# Shaping a nanobody against a RapZ C-terminal domain

The surface this nanobody covers is mostly helical, with exposed hydrophobic side chains lying among charged and polar ones. It belongs to a RapZ C-terminal domain-containing protein from Actinomycetes, and the sequence shown may be just one domain of that protein.

Target sequence: MNYSDSEFPWVHIETFGFEHGVPETVIGCLLVDLRGADLDDPAATAELDGRNGKDSDVVQHVMASRMAFTRIEQIVGQAKALLDFNARKNFTLRVLIGDETGRTRAVVVGDAVAEILTARGIPTEVEHHHLGIDTPK

Starting nanobody: EVQLVESGGGVVQPGGSLRLSCAASGFTFKDYSTYWYRQAAGIERELIATIMTAGVTYYVDSVKGRFTISRDNSENTMYLQMNSLRAEDTGLYYCARRVSPRRPKFYWGQGTLVTVSS

The two are predicted to dock like this:
Amino acid sequence: MNYSDSEFPWVHIETFGFEHGVPETVIGCLLVDLRGADLDDPAATAELDGRNGKDSDVVQHVMASRMAFTRIEQIVGQAKALLDFNARKNFTLRVLIGDETGRTRAVVVGDAVAEILTARGIPTEVEHHHLGIDTPK
Amino acid sequence: EVQLVESGGGVVQPGGSLRLSCAASGFTFKDYSTYWYRQAAGIERELIATIMTAGVTYYVDSVKGRFTISRDNSENTMYLQMNSLRAEDTGLYYCARRVSPRRPKFYWGQGTLVTVSS
Repeated sequence: MNYSDSEFPWVHIETFGFEHGVPETVIGCLLVDLRGADLDDPAATAELDGRNGKDSDVVQHVMASRMAFTRIEQIVGQAKALLDFNARKNFTLRVLIGDETGRTRAVVVGDAVAEILTARGIPTEVEHHHLGIDTPK
Repeated sequence: EVQLVESGGGVVQPGGSLRLSCAASGFTFKDYSTYWYRQAAGIERELIATIMTAGVTYYVDSVKGRFTISRDNSENTMYLQMNSLRAEDTGLYYCARRVSPRRPKFYWGQGTLVTVSS
């Protein structure tokens, strides 16, 4: 079975907000914490506050951060390395990408990682756990 | 029906420039992530650049700083500006759009040949 014919993704990206708790993990998953990355937080900008990572202005804001592409390429490289290391054919690598809320930076980065992995021939799906969920008050 | 047609390939000296074009029908470039790939003899087709729906561009390391992907929404055309060309840039250049968002299956053009030689 080659990548282009697979009925199951080889990578499943899940974005989340740490304020909502980390999703259940399994051994061998890749957990990415974007809170410590040098990525501009759209919520710190009044014009972008309250908007989410599907908004093109939010996407451009996050991707203009100095370290955005470096971080994305690191995640892509780590995912490929884990796929290459695992010999089992029915393995789906889970990649968990979090920021504080799960609505902006994690969404933008998760979609970009999926875009690049898929362009490189790796079937990849993305699930955004907290995209439409407000911050608890 | 989705169709992609590349043009602008040719023979150029090392250090030269070329601009490739990709004309699309059956969809609007603005609404999709689209890509340039290249294929040298004996090598698998490789991704070289993408322009995402939000207008964000991505380049592989071998072309960063030399190649620029862009699109013209009024003419529904995507471009690849290639500067400082090297012998290793020789190959067939393809534009592409994914058939669906989750699978690495693509609509392809027929390619345009770029030859970099003295």

All structures and binding outcomes here are computational estimates, and none has been measured. Residues are numbered sequentially along each chain, without an antibody numbering scheme. Each design makes one replacement in the running best, which at first is the starting nanobody.

## Tyrosine 58 to glutamate

What happens when tyrosine 58, in the binder's CDR2 loop, becomes glutamate? The design ranks far lower, and the starting nanobody remains the running best.

The tyrosine rests against the target's Phe69, Glu73 and Ile116 and hydrogen-bonds to its Arg120. With glutamate, the binder cannot be placed reliably, so its new contacts are unknown. Glutamate might seem a good partner for Arg120, but it removes the ring and would bring negative charge near Glu73, both plausible costs.

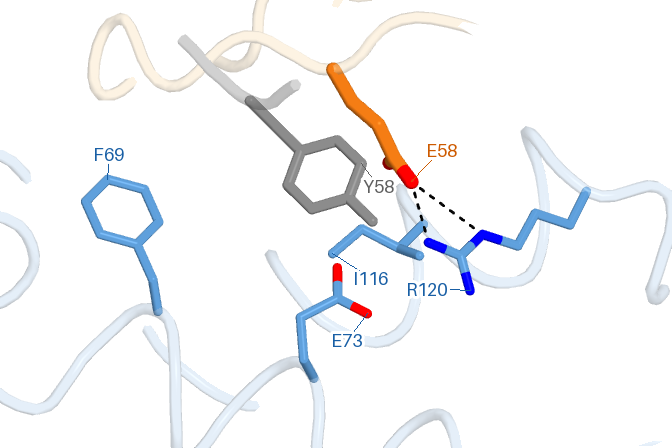
Tyrosine 58 to glutamate, with the old side chain in gray, the new one in orange, and target residues Phe69, Glu73, Ile116 and Arg120 in blue. The close-ups each come from a single predicted structure, whose polar contacts are dashed; some don't hold up in repeat predictions, and the text doesn't count them.

## Methionine 52 to phenylalanine

How does the complex respond to changing methionine 52 to phenylalanine in CDR2? The replacement is predicted to strengthen binding, and this design becomes the running best.

Methionine lies against the target's Glu115. Phenylalanine keeps that contact and also reaches Met63, Phe69, Ala112 and Ile116. These target residues form a hydrophobic patch, which a broad, rigid ring probably fills better than a slender, flexible chain does.

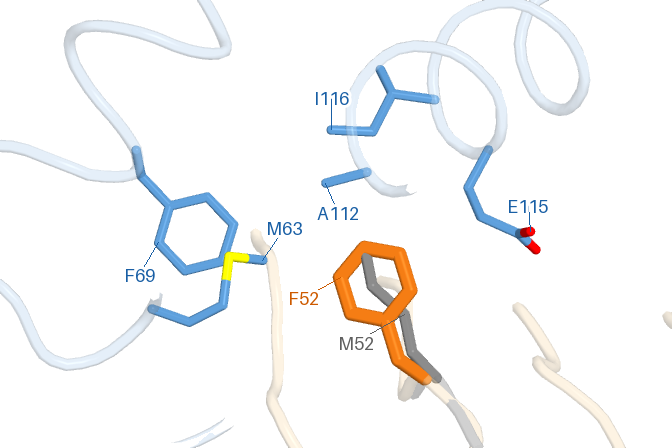
Methionine 52 to phenylalanine, with target residues Met63, Phe69, Ala112, Glu115 and Ile116.

## Valine 56 to isoleucine

What does one more carbon do when CDR2's valine 56 becomes isoleucine? It is computed to be strongly unfavorable, so valine stays.

Both side chains sit against the target's Gln60, Met63 and Phe69, so the contacts alone do not explain the drop. The space may be too snug to take anything larger without shifting the loop.

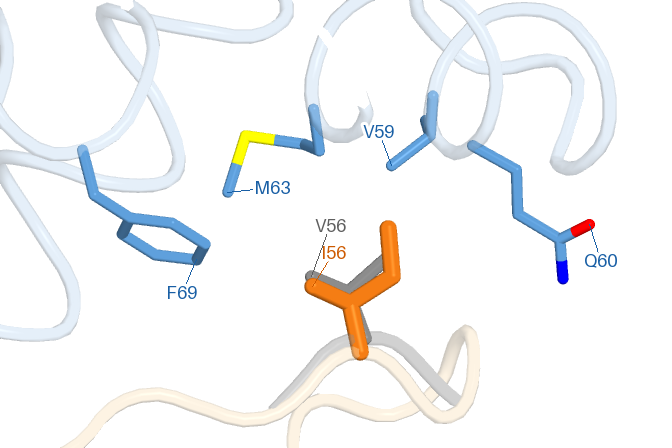
Valine 56 to isoleucine, with target residues Val59, Gln60, Met63 and Phe69.

## Arginine 103 to tyrosine

In the binder's CDR3 loop, what comes of changing arginine 103 to tyrosine? The design ranks about level with the running best, and the replacement is not kept.

Arginine only grazes the target's Ser6 and Thr118, while tyrosine settles against its Tyr3. Chain ends are often mobile, which may be why a new contact so near the target's N-terminus brings no clear benefit.

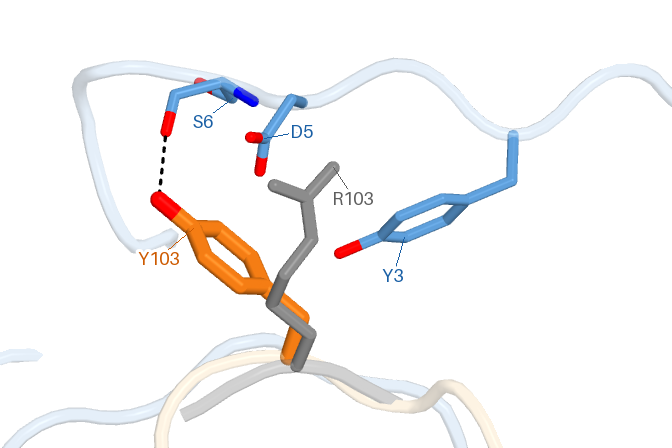
Arginine 103 to tyrosine, with target residues Tyr3, Asp5 and Ser6.

## Serine 33 to aspartate

Suppose serine 33, in CDR1, becomes aspartate: how does the design fare? It is predicted to bind more weakly, and serine is retained.

Serine hydrogen-bonds to the target's Glu115. Aspartate still touches that residue but trades the bond for a close approach of negative charges, which probably repel. The binder's Phe52 also loses contact with the target's Met63.

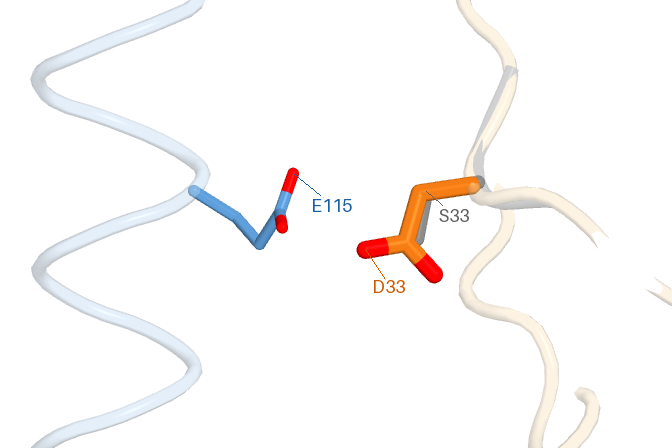
Serine 33 to aspartate, with target residue Glu115.

## Threonine 57 to alanine

What is the effect of trimming threonine 57 to alanine in CDR2? The replacement is predicted to stabilize the complex, and it joins Phe52 in the running best.

Either residue merely brushes the target's Phe69, so direct contacts do not account for the gain. One possibility is that a small, unbranched side chain lets the neighboring binder residues Val56 and Tyr58 settle more comfortably.

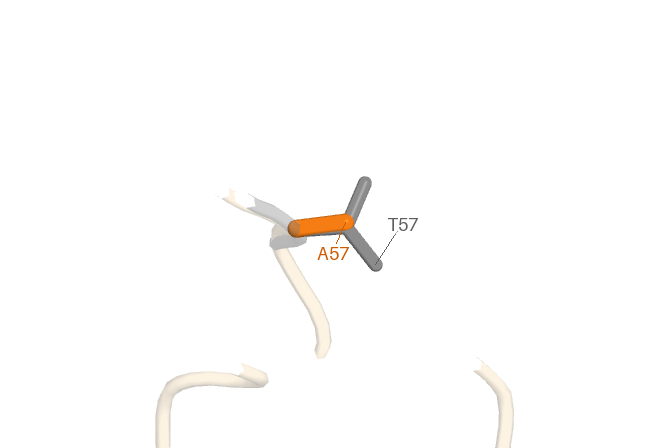
Threonine 57 to alanine, with no target residue close enough to be drawn.

## Tyrosine 58 to asparagine

Where does a design land with tyrosine 58 changed to neutral asparagine? It ranks far below the running best, which keeps its tyrosine.

In the running best, this CDR2 ring lies against the target's Phe69, Glu73 and Ile116, with hydrogen bonds to Glu73 and Arg120. Asparagine yields no trustworthy model of the complex. Since a neutral replacement fares badly just as glutamate does, losing the large aromatic side chain is a likelier shared cause than charge.

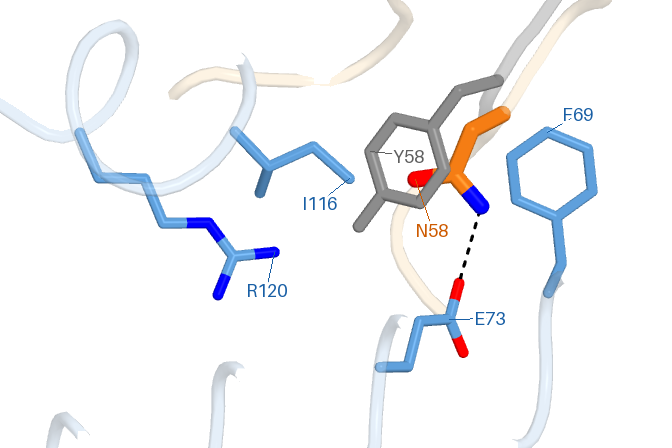
Tyrosine 58 to asparagine, with target residues Phe69, Glu73, Ile116 and Arg120.

## Alanine 57 to valine

What if CDR2's alanine 57 grows into valine? The replacement is computed to be unfavorable, and alanine stays.

Valine, like alanine, makes only glancing contact with the target's Phe69, so again the contacts offer no explanation. Valine and threonine both branch next to the backbone and both rank below alanine, suggesting that this shape suits the loop less well, whatever its polarity.

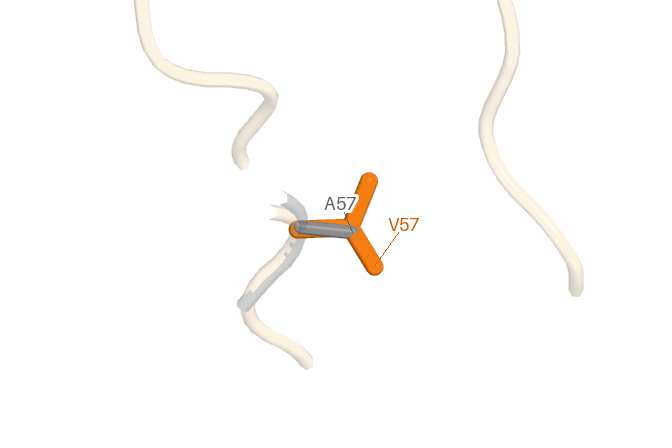
Alanine 57 to valine, with no target residue near enough to appear.

## Tyrosine 59 to tryptophan

How does exchanging aromatic rings, tyrosine 59 to tryptophan in CDR2, play out? It is predicted to destabilize the complex greatly, so the running best is unchanged.

Tyrosine hardly reaches the target's Glu73. Tryptophan leans on the target's Phe69, while the binder's Phe52 loses its own contact with that residue. The larger ring may gain its foothold by disturbing a more valuable one.

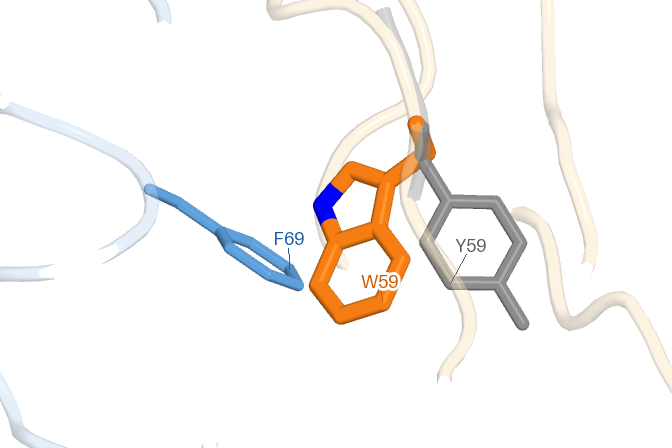
Tyrosine 59 to tryptophan, with target residue Phe69.

## Phenylalanine 52 to methionine

With Ala57 now in the binder, what does returning phenylalanine 52 to methionine do? The design ranks lower, and phenylalanine is kept.

Methionine touches the target's Ala112 and Glu115 but gives up the ring's contacts with Met63, Phe69 and Ile116. The comparison now agrees in both directions, supporting the idea that covering this hydrophobic patch matters.

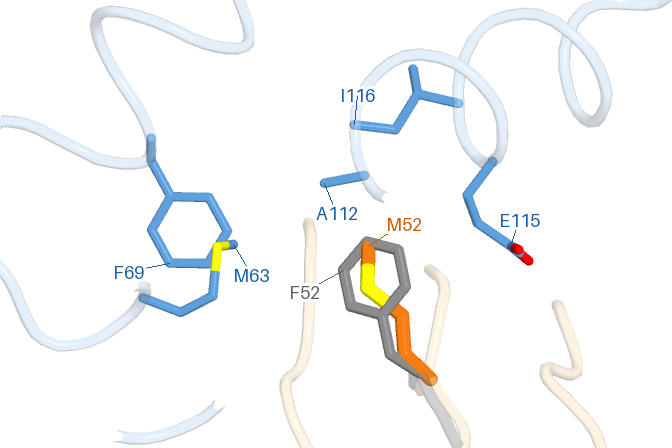
Phenylalanine 52 to methionine, with target residues Met63, Phe69, Ala112, Glu115 and Ile116.

## Proline 104 to glutamine

What follows when proline 104, in CDR3, becomes glutamine? Binding is predicted to weaken, and the replacement is dropped.

Proline nestles against the target's Thr118, Gly121 and Pro123. Glutamine instead meets the target's Ser4 and hydrogen-bonds to the backbone of Thr118. Elsewhere, binder Arg98 loses its salt bridge to target Glu115, and binder Phe106 loses contact with target Ala119. The new hydrogen bond apparently does not repay these losses.

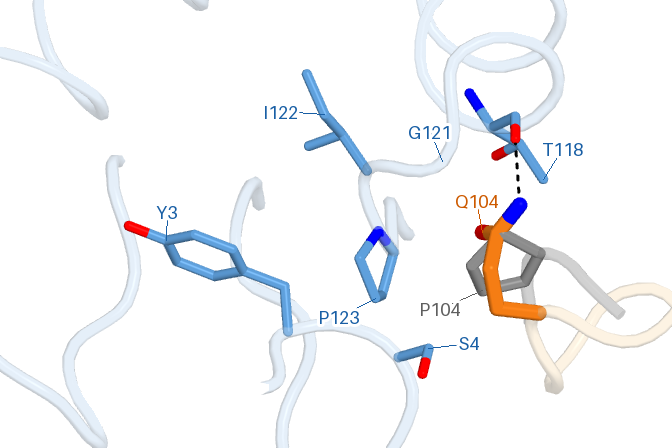
Proline 104 to glutamine, with target residues including Ser4, Thr118, Gly121 and Pro123.

## Arginine 103 to leucine

How does the design rank when CDR3's arginine 103 becomes hydrophobic leucine? It comes out essentially the same, and arginine remains.

Both side chains only skim the target's Thr118. With arginine, tyrosine and leucine ranking alike, this position seems to contribute little in these designs.

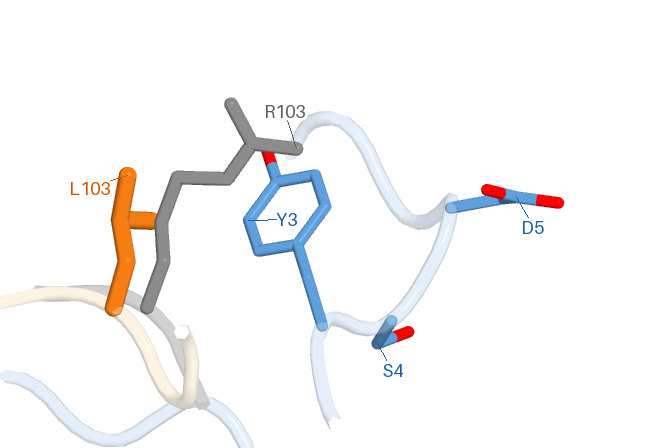
Arginine 103 to leucine, with target residues Tyr3, Ser4 and Asp5.

## Proline 104 to tyrosine

What does changing proline 104 to tyrosine do in CDR3? The design is predicted to bind more tightly and becomes the running best, carrying Phe52 and Ala57 with it.

Tyrosine keeps proline's contact with the target's Pro123 and reaches its Glu7, leaving Thr118 and Gly121. The binder's Leu47 and Phe106 gain contacts with the target's Arg120 and Thr118, respectively, although binder Arg102 loses its salt bridge to target Glu125. Proline and tyrosine both offer Pro123 a ring, which glutamine cannot, and tyrosine's further advantage may come from its longer reach and the added contacts elsewhere.

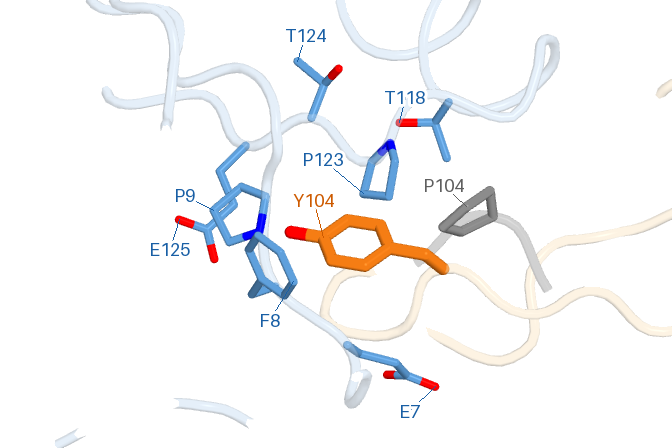
Proline 104 to tyrosine, with target residues including Glu7, Thr118, Pro123 and Glu125.

## Phenylalanine 106 to arginine

Further along CDR3, what is the result of changing phenylalanine 106 to arginine? Predicted binding weakens sharply, so phenylalanine stays.

The ring covers the target's Thr118 and Ala119. Arginine exchanges this for a hydrogen bond to the backbone of Ala119, and binder Leu47 loses contact with target Arg120. The methyl groups of threonine and alanine probably suit a flat, nonpolar partner better than a flexible, charged one.

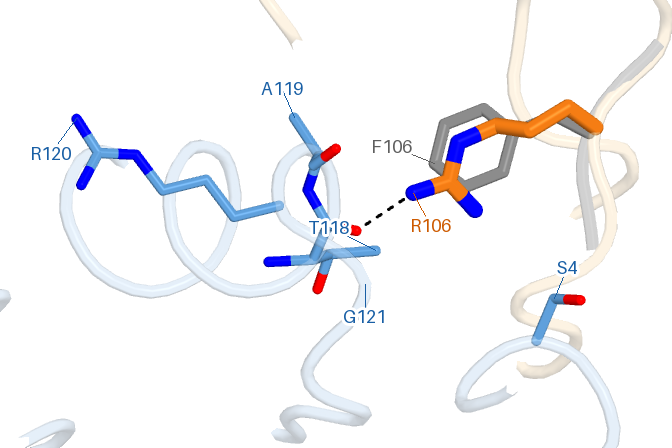
Phenylalanine 106 to arginine, with target residues including Thr118, Ala119 and Arg120.

## Arginine 98 to threonine

What happens if arginine 98, early in CDR3, is shortened to threonine? The replacement is computed to be unfavorable and is not carried forward.

In the running best, arginine lies along the target's Thr118, which threonine scarcely reaches. The contact between binder Leu47 and target Arg120 also disappears. Arginine's earlier salt bridge to the target's Glu115 is already absent here, so lost reach is the likelier explanation.

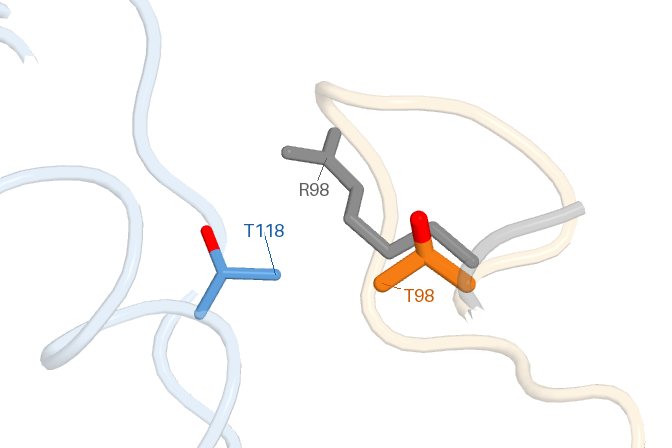
Arginine 98 to threonine, with target residue Thr118.

## Valine 56 to serine

How does the complex take to a small, polar residue when CDR2's valine 56 becomes serine? The design ranks far lower, and valine is retained.

Valine fits against the target's Gln60, Met63 and Phe69, whereas serine leaves the binder's placement too uncertain to describe. Serine presumably offers too little nonpolar surface. Together with the isoleucine result, this suggests a site that is selective about both size and chemistry.

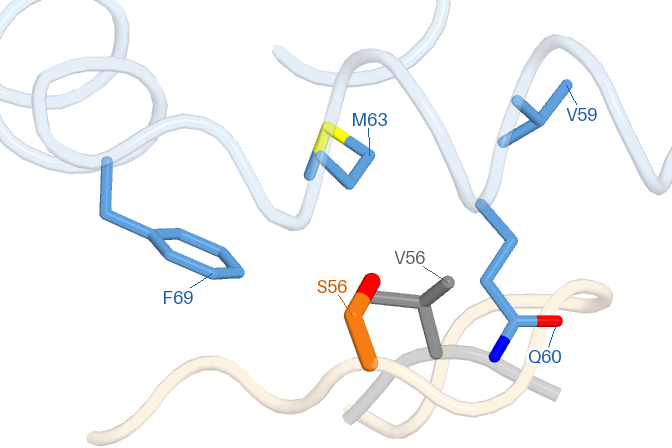
Valine 56 to serine, with target residues Val59, Gln60, Met63 and Phe69.

## The resulting nanobody

The best design overall combines methionine 52 to phenylalanine, threonine 57 to alanine and proline 104 to tyrosine. It ranks far higher than the starting nanobody, and its interface is predicted with confidence.

Final sequence: EVQLVESGGGVVQPGGSLRLSCAASGFTFKDYSTYWYRQAAGIERELIATIFTAGVAYYVDSVKGRFTISRDNSENTMYLQMNSLRAEDTGLYYCARRVSPRRYKFYWGQGTLVTVSS

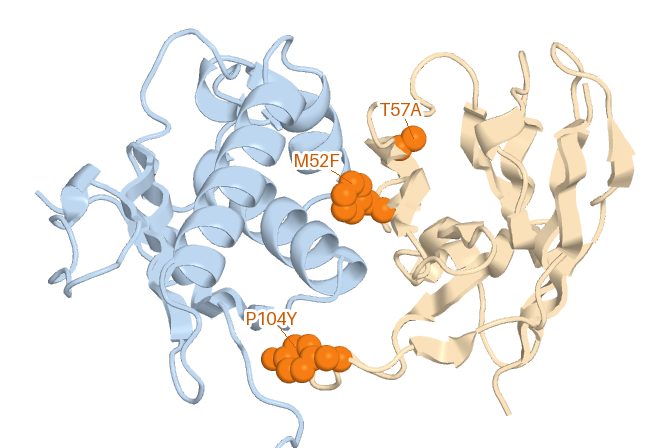
The whole final complex, with the target in pale blue, the binder in pale orange, and the side chains that differ from the start as orange spheres.

## What this target wants from a binder

The predictions favor a closely fitted CDR2 over the target's hydrophobic patch of Met63, Phe69, Ala112 and Ile116. On the binder, that means phenylalanine at 52, valine at 56, and tyrosine at 58, which also hydrogen-bonds to the target's Glu73 and Arg120. Small, unbranched alanine is preferred at 57, and tyrosine over tryptophan at 59.

In CDR3, they favor tyrosine at 104 against the target's Glu7 and Pro123, phenylalanine at 106 over its Thr118 and Ala119, and the long arginine at 98 beside Thr118. Binder position 103 appears tolerant, although its replacements precede the final model, in which Arg103 forms a salt bridge with the target's Glu7. The binder's Tyr35, Tyr37 and Leu47 gather around target Ala119, Tyr35 hydrogen-bonds to target Glu115, and binder Ala54 meets the target's Ser56, Val59 and Gln60, but no design tests these positions.

The predictions argue against placing negative charge beside the target's Glu115, swapping the interface's aromatic rings for polar or charged side chains, and making binder position 56 either bulkier or smaller and polar. They also suggest judging each new contact by what it displaces elsewhere in the interface.